# Tuning a minibinder against DinB

The target is DinB, a putative damage-inducible protein from Bacillales; the sequence used here may represent one domain of it. Its binding site consists mostly of loops, where charged side chains surround a small hydrophobic patch contributed by strands.

Target sequence: MEKIQKTREKLLQSVRSLSNEQLNAVPEEGKWSIAQVLEHLYLMEMNTVDGILETLSKDEYNPTEEKPLYHILDRTVKRVAPDDLTPSEKFQTLEELIQKLEKSREALLQSIEGVSEEDLEQKSFIHRRYGLLSIRQWVSLIGYHEERHLQQIEEIKGTLLKKVN

Starting minibinder, 83 residues: SEARLLRILVREFEITLPAFKFLARKYPELQRNYRRFRRKYERFDRLSRNPTPRQIRELIREIRIELQKMLDIIEKYEGYMGQ

Structure prediction before any mutation:
């Protein structure tokens, strides 16, 4: 939990000084704006919460092996988001995006509040790339996923500054 | 232990197979892949019941390879984390 909180703090620090126009500027045709990246983070976190709640509703334990989740930080591997994780193209304000991110983080924390260590470690569901992940591994992945997209946001900011200056 | 890891991997393959089956219903070109993975699971399950130490190591290696093939196809058809 401490690691994902630190990553979220860095993410919010990175975007809090941007204008709404900067947030929604598309850096290149076919690429996401910073607003779209932030909405994608919201969608991914909510999707993860749904999986956690469904998995906790079952009595089945399925232990997992350790997985190299930190590989997600390697942005040289590009992927297309599935439809349910694809952000809209609508204009969004910083306040709206921060509210979404706060909502999804609260939902994540609520989903695991009071859950036993045994359940966090032994209840699991499939990730389409990493295979079977425990609830604890899913929470760790949220942090790595946000860190990956923080790198993307910094790249977009660099691109936008070059165009203006 | 290697025996515990084998049981974990056989179970992971078993759990992943329904997700692939659902994908193969949506994309009919994957039905042959699904039947192949199902047969692989049946073999892995049978051989894992009383394996020798050498058989344990070979099964672990084979299951990881086939599981990765299954996950690669799932990722290709459903996408993955964004750009």
């Amino acid at each position: 939990m401490e690691k994902i909180q630190k990553t979220r703090e860095k993410l919010l620090q990175s975007v809090r000084s941007l204008s709404n126009e900067q947030l929604n500027a598309v850096p290149e045709e076919g690429k996401w704006s910073i607003a779209q990246v932030l909405e994608h983070l919201y969608l991914m976190e909510m999707n993860t919460v749904d999986g956690i709640l469904e998995t906790l509703s079952k009595d089945e334990y399925n232990p997992t092996e350790e997985k190299p989740l930190y590989h997600i930080l390697d942005r040289t591997v590009k992927r297309v988001a599935p439809d349910d994780l694809t952000p809209s193209e609508k204009f969004q304000t910083l306040e709206e995006l921060i509210q979404k991110l706060e909502k999804s983080r609260e939902a994540l924390l609520q989903s695991i509040e009071g859950v036993s260590e045994e359940d966090l470690e032994q209840k699991s569901f499939i990730h389409r790339r990493y295979g079977l992940l425990s609830i604890r591994q899913w929470v760790s992945l949220i942090g790595y996923h946000e860190e990956r997209h923080l790198q993307q946001i910094e790249e977009i900011k660099g691109t936008l500054l070059k165009k203006v200056n | 232990s290697e025996a515990r890891l084998l049981r974990i991997l056989v179970r992971e393959f078993e759990i992943t197979l329904p997700a692939f089956k659902f994908l193969a219903r949506k994309y009919p070109e994957l039905q042959r892949n699904y039947r192949r993975f199902r047969r692989k699971y049946e073999r892995f399950d049978r051989l894992s019941r009383n394996p020798t130490p050498r058989q344990i190591r070979e099964l672990i290696r084979e299951i990881r390879i086939e599981l990765q093939k299954m996950l690669d196809i799932i990722e290709k058809y459903e996408g993955y984390m964004g750009q």

Helix 1 of the binder lies against target residues E60 to K67 and the hydrophobic pair I126 and L132. Helix 3 runs past target R128 to G131, and the binder's tail extends toward target W32 and V80.

All structures and binding outcomes described here come from computation, not experiment. Each step makes substitutions in the binder and compares the result with the current lead, initially the starting design.

## Step 1: E12V + I15S

In helix 1, E12 forms a salt bridge with target K67, lies near the like-charged E65, and both packs against L132 and hydrogen-bonds to its backbone. I15 rests on target N62, I126 and L132.

Predicted binding is far weaker, and the variant cannot be placed reliably on the target. Losing polar bonds and hydrophobic cover could each matter, but their effects are not separated.

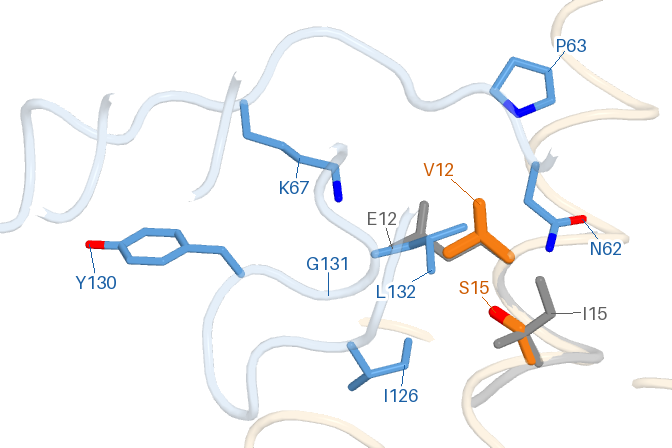
E12V + I15S overlaid on the lead's pose, with old side chains gray, new ones orange, and target residues, including K67, I126 and L132, blue. The close-ups each come from a single predicted structure, whose polar contacts are dashed; the text goes by what most predictions agree on, which may be fewer bonds.

## Step 2: R11S + E12D

R11, also in helix 1, pairs with target E60 and both hydrogen-bonds to and lies against N62. Its neighbor E12 engages target K67 and L132.

The variant scores far below the current lead, with no dependable bound arrangement. Serine removes a charge, while aspartate keeps one on a shorter arm, so either salt bridge may suffer.

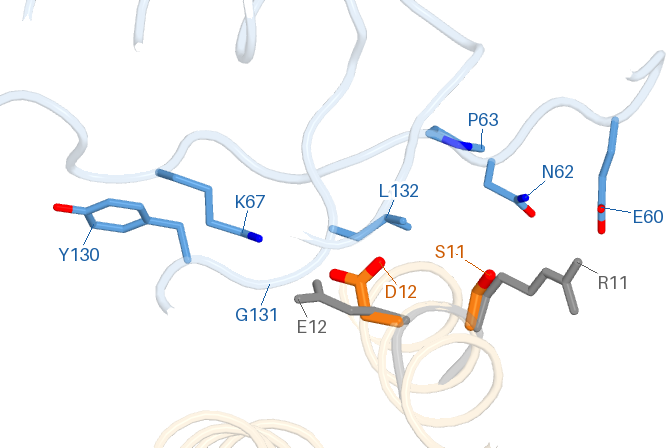
R11S + E12D overlaid on the lead's pose near target E60, N62, K67 and L132.

## Step 3: I8N

I8 sits early in helix 1, against target P63 and T64.

With asparagine, predicted affinity is much lower and the binder's position becomes uncertain. A polar amide is probably a poor replacement for a branched hydrocarbon against the proline ring.

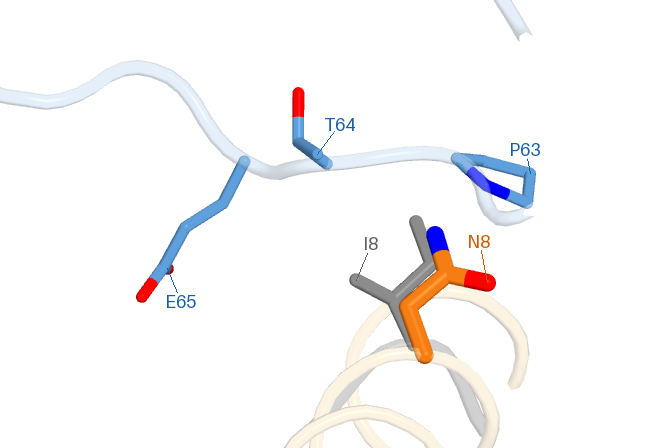
I8N beside target P63, T64 and E65.

## Step 4: M81L

M81, in the binder's tail, leans on target I72.

Predicted binding is essentially unchanged, and the substitution is not kept. Leucine only grazes target V80, and binder Q83 loses its backbone hydrogen bond to target R75, suggesting that these tail contacts contribute little.

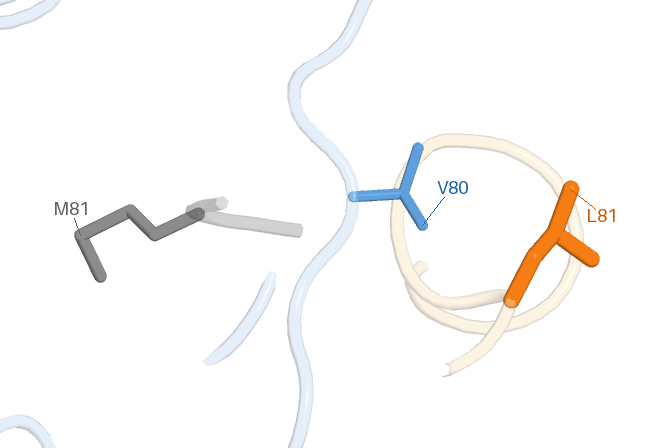
M81L near target V80, with the old binder overlaid on the new pose.

## Step 5: E12K

This substitution reverses the charge of E12, which contacts target K67 and L132 and sits close to E65.

The predicted effect is strongly negative, and no reliable complex emerges. Lysine might seem a better neighbor for target E65, but glutamate's bonds to K67 and the L132 backbone apparently outweigh that repulsion.

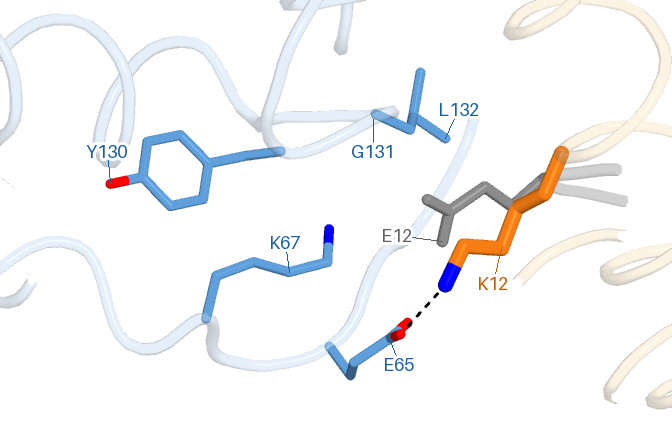
E12K among target E65, K67 and L132.

## Step 6: R11W + I74V

R11 holds target E60 and N62, while I74 in helix 3 lies against target R128.

This pair is predicted to bind far more weakly, and its contacts cannot be assigned. Tryptophan cannot make a salt bridge and valine offers less packing surface; either may contribute.

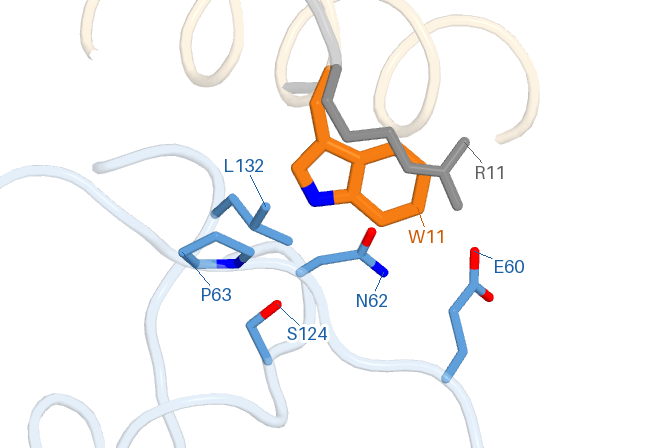
R11W overlaid on the lead's pose near target E60, N62 and L132.

## Step 7: I15F + G82F

I15 fits against target N62, I126 and L132. In the tail, G82 brushes several target residues, including W32, R79 and R148.

Predicted affinity is far lower, with no trustworthy placement. An aromatic ring may crowd either site, although the two substitutions are not tested apart.

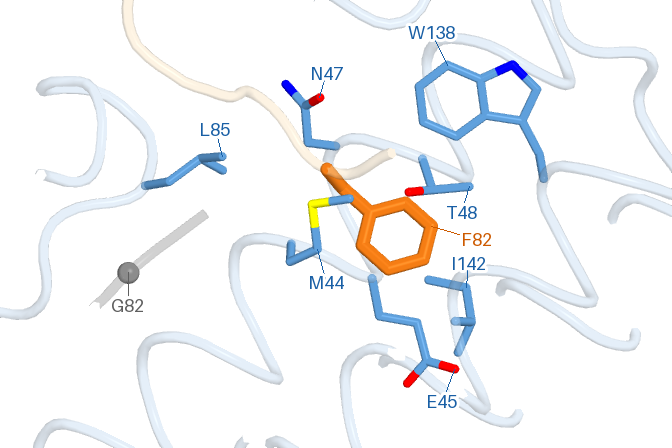
G82F overlaid on the lead's pose, with target residues including M44, W138 and I142.

## Step 8: R64Y + G79S

R64 in helix 3 forms a salt bridge with target E65. G79, in the tail, lightly touches target V80, P82 and R128.

The design scores well below the current lead, and its binding geometry is unresolved. The large drop could reflect the lost charge pair, the loss of glycine's backbone freedom, or both.

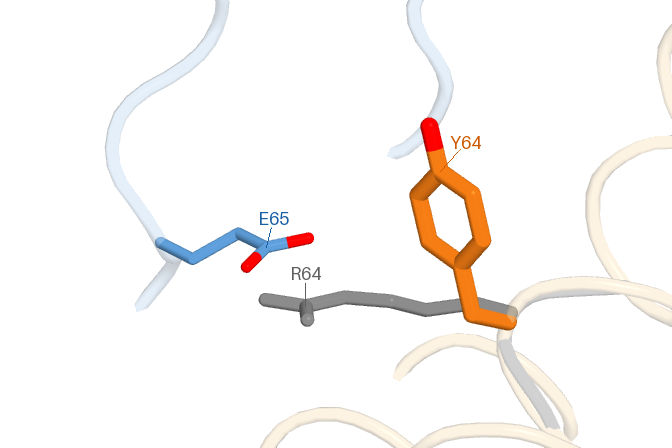
R64Y overlaid on the lead's pose beside target E65.

## Step 9: T16V

T16 in helix 1 makes only glancing contact with target I126.

Predicted binding is stronger, and this variant becomes the current lead. Valine packs against I126, probably because exchanging a hydroxyl for a methyl suits that hydrophobic surface without adding bulk. The gain comes even though binder Y80 loses its packing on target R128, and binder Q83 its hydrogen bond to target R75.

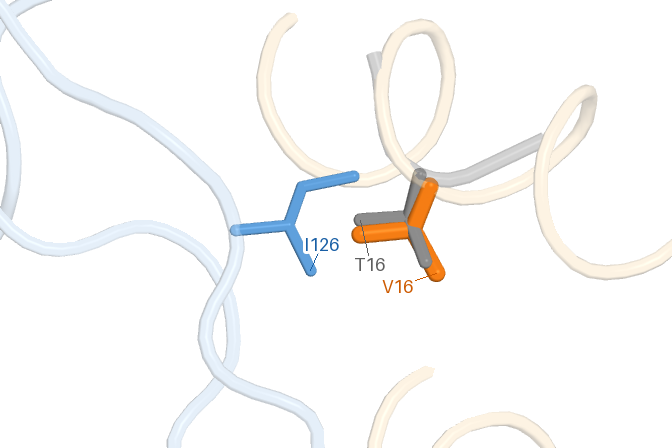
T16V next to target I126.

## Step 10: Y80T

In the current lead, tail residue Y80 rests against target V80.

The predicted effect is neutral, so tyrosine stays. Threonine packs against target R79 and makes a backbone-to-backbone hydrogen bond with V80. Such a bond needs no aromatic ring, which may explain the tolerance.

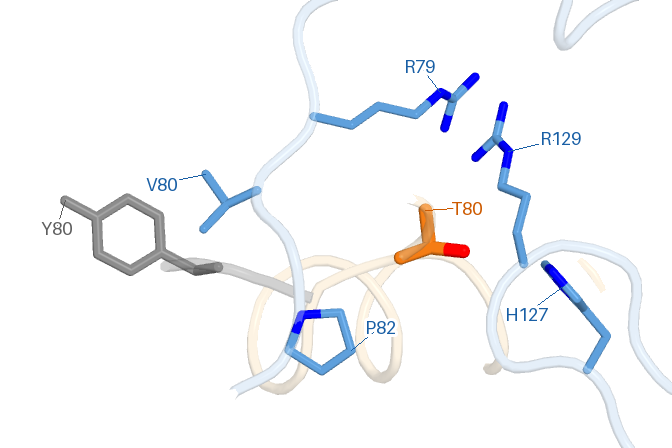
Y80T near target R79, V80 and P82, with the old binder overlaid on the new pose.

## Step 11: I8Q + E12L

I8 covers target P63 and T64, and E12 bonds to target K67 and L132.

Predicted binding is much weaker, leaving no credible bound structure. The result agrees with steps 3 and 5, where making position 8 polar or removing the acid at position 12 is each costly alone.

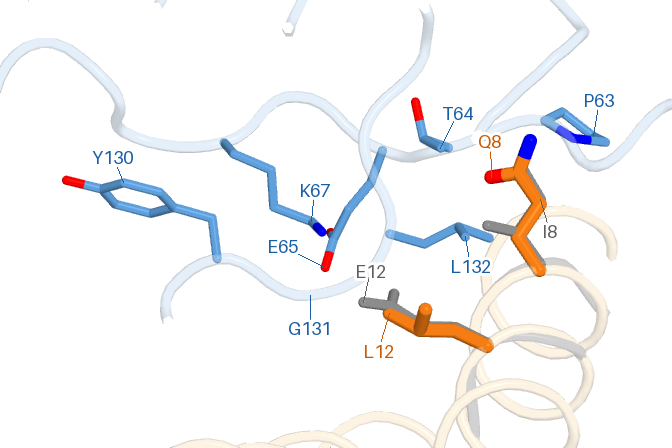
I8Q + E12L overlaid on the lead's pose near target P63, T64, K67 and L132.

## Step 12: Q68R + E78L

On helix 3, Q68 just reaches target R129, and E78 forms a salt bridge with target R128.

The variant scores about level with the current lead and is not adopted. R68 hydrogen-bonds to the backbone of target R129 but brings like charges together. L78 packs against target R128, and binder L9 gains contact with target E65. Gains and losses may cancel.

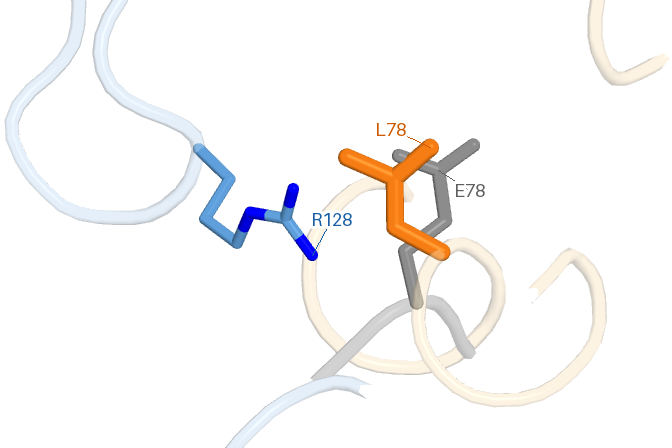
E78L beside target R128.

## Step 13: R11Q

R11, the partner of target E60 and N62, is replaced by a neutral polar residue.

Predicted affinity is far lower, and the binder has no well-defined position. Glutamine can still hydrogen-bond, so arginine's charge or reach seems to be what is missing.

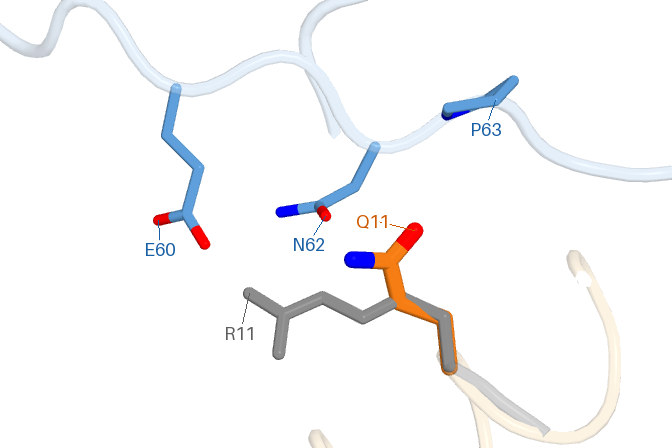
R11Q overlaid on the lead's pose near target E60, N62 and P63.

## Step 14: R11M

The same arginine, with its bonds to target E60 and N62, now gives way to a long nonpolar chain.

The variant is predicted to bind much more weakly, again without a reliable placement. Taken with glutamine, this suggests that neither packing nor neutral hydrogen bonding alone replaces the charged guanidinium group.

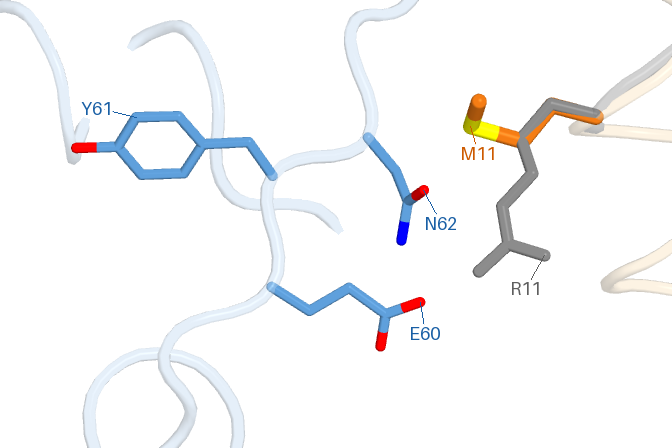
R11M overlaid on the lead's pose near target E60, Y61 and N62.

## Step 15: L71M

L71 in helix 3 sits against target G131.

Predicted affinity is about the same, and leucine is retained. Methionine touches target R128 and R129 as well as G131, and binder L9 gains contact with target E65. The cost of ordering a more flexible chain may offset the broader packing.

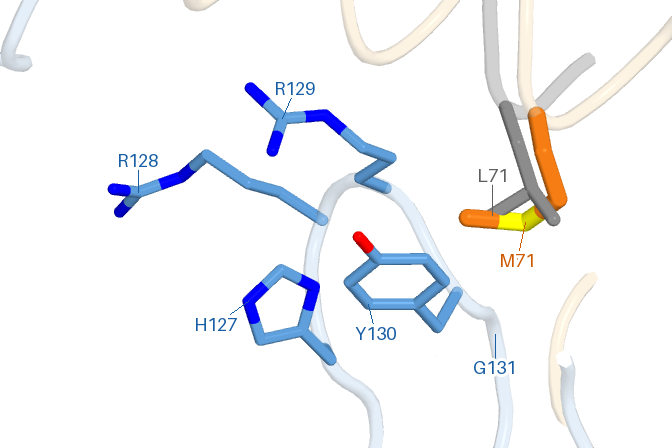
L71M along target H127 to G131.

## Step 16: P18G + F22K

P18 and F22 both lie in helix 1, and neither has a persistent contact with the target.

The pair is predicted to bind more tightly and joins T16V in the current lead. Neither new residue steadily touches the target, so contacts do not explain the gain. Removing proline might relax the helix, or lysine might suit an exposed position, but neither substitution can be credited alone.

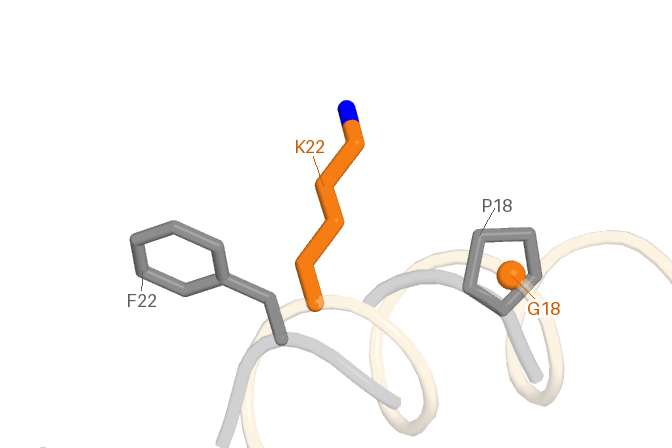
P18G + F22K, with no target residue near enough to be drawn.

## Step 17: V16R

In the current lead, V16 now touches target I126 only lightly.

The predicted effect is strongly negative, so valine stays. Arginine packs against I126 and hydrogen-bonds to the backbones of target H127 and R128, but binder L71 loses its contact with target G131. The long side chain may disturb how helix 3 sits, at a cost the new bonds do not repay.

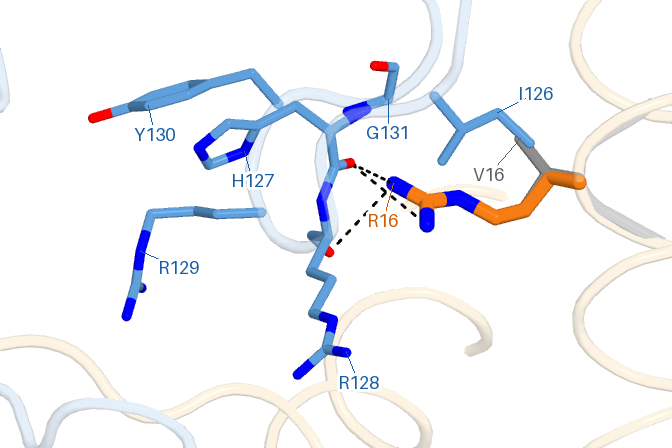
V16R beside target I126, H127, R128 and G131.

## Step 18: G82E

Tail residue G82 skims target R79, V80 and A81.

Predicted binding is about unchanged, and the current lead stands. Glutamate packs against target R148 and H149, forming a salt bridge with the first and a hydrogen bond with the second, while its backbone bonds to that of target R79. The cost of desolvating the charge and restraining the tail may absorb the benefit.

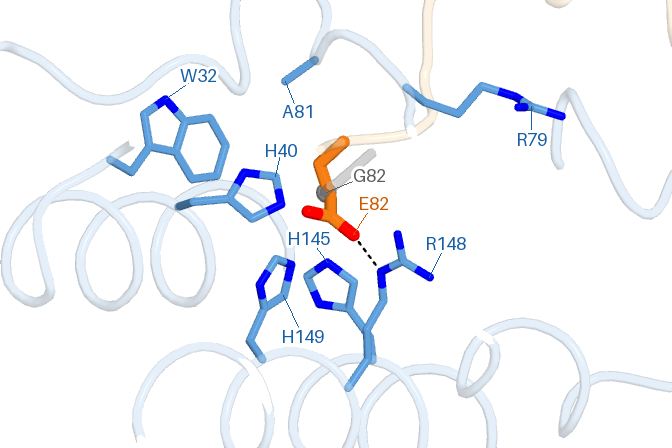
G82E among target W32, R79, R148 and H149.

## The resulting design

The best design carries T16V + P18G + F22K. Its predicted affinity is far higher than that of the start, and its interface is modelled with confidence.

Final sequence: SEARLLRILVREFEIVLGAFKKLARKYPELQRNYRRFRRKYERFDRLSRNPTPRQIRELIREIRIELQKMLDIIEKYEGYMGQ

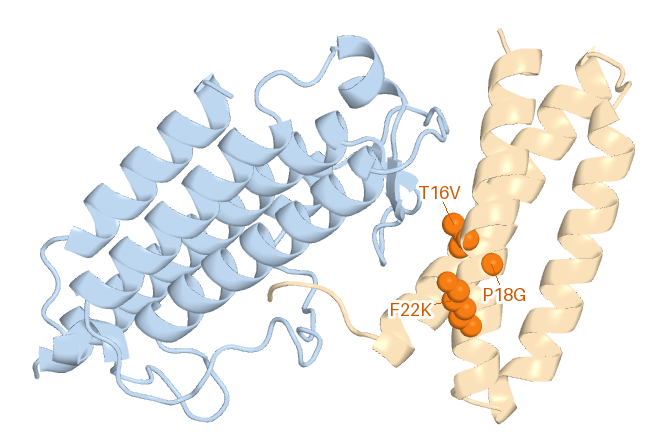
The whole final complex, with the target pale blue, the binder pale orange, and side chains that differ from the start as orange spheres.

## What this target wants from a binder

The predictions favor a precise pattern on binder helix 1: hydrophobic isoleucine at position 8 against target P63 and T64, arginine at 11 for target E60 and N62, and glutamate at 12 for target K67 and the L132 backbone. Position 16, beside target I126, does best with small, nonpolar valine. Binder I15 on the hydrophobic patch and R64 opposite target E65 also look worth keeping, though they are altered only in pairs. Away from the interface, glycine at 18 and lysine at 22 are favored together.

Binder positions 68, 71 and 78 and tail positions 80 to 82 accept some substitutions, but extra contacts there bring no clear predicted gain. The changes to avoid are a polar amide at position 8, loss of the charge at 11 or 12, and a long charged side chain at 16.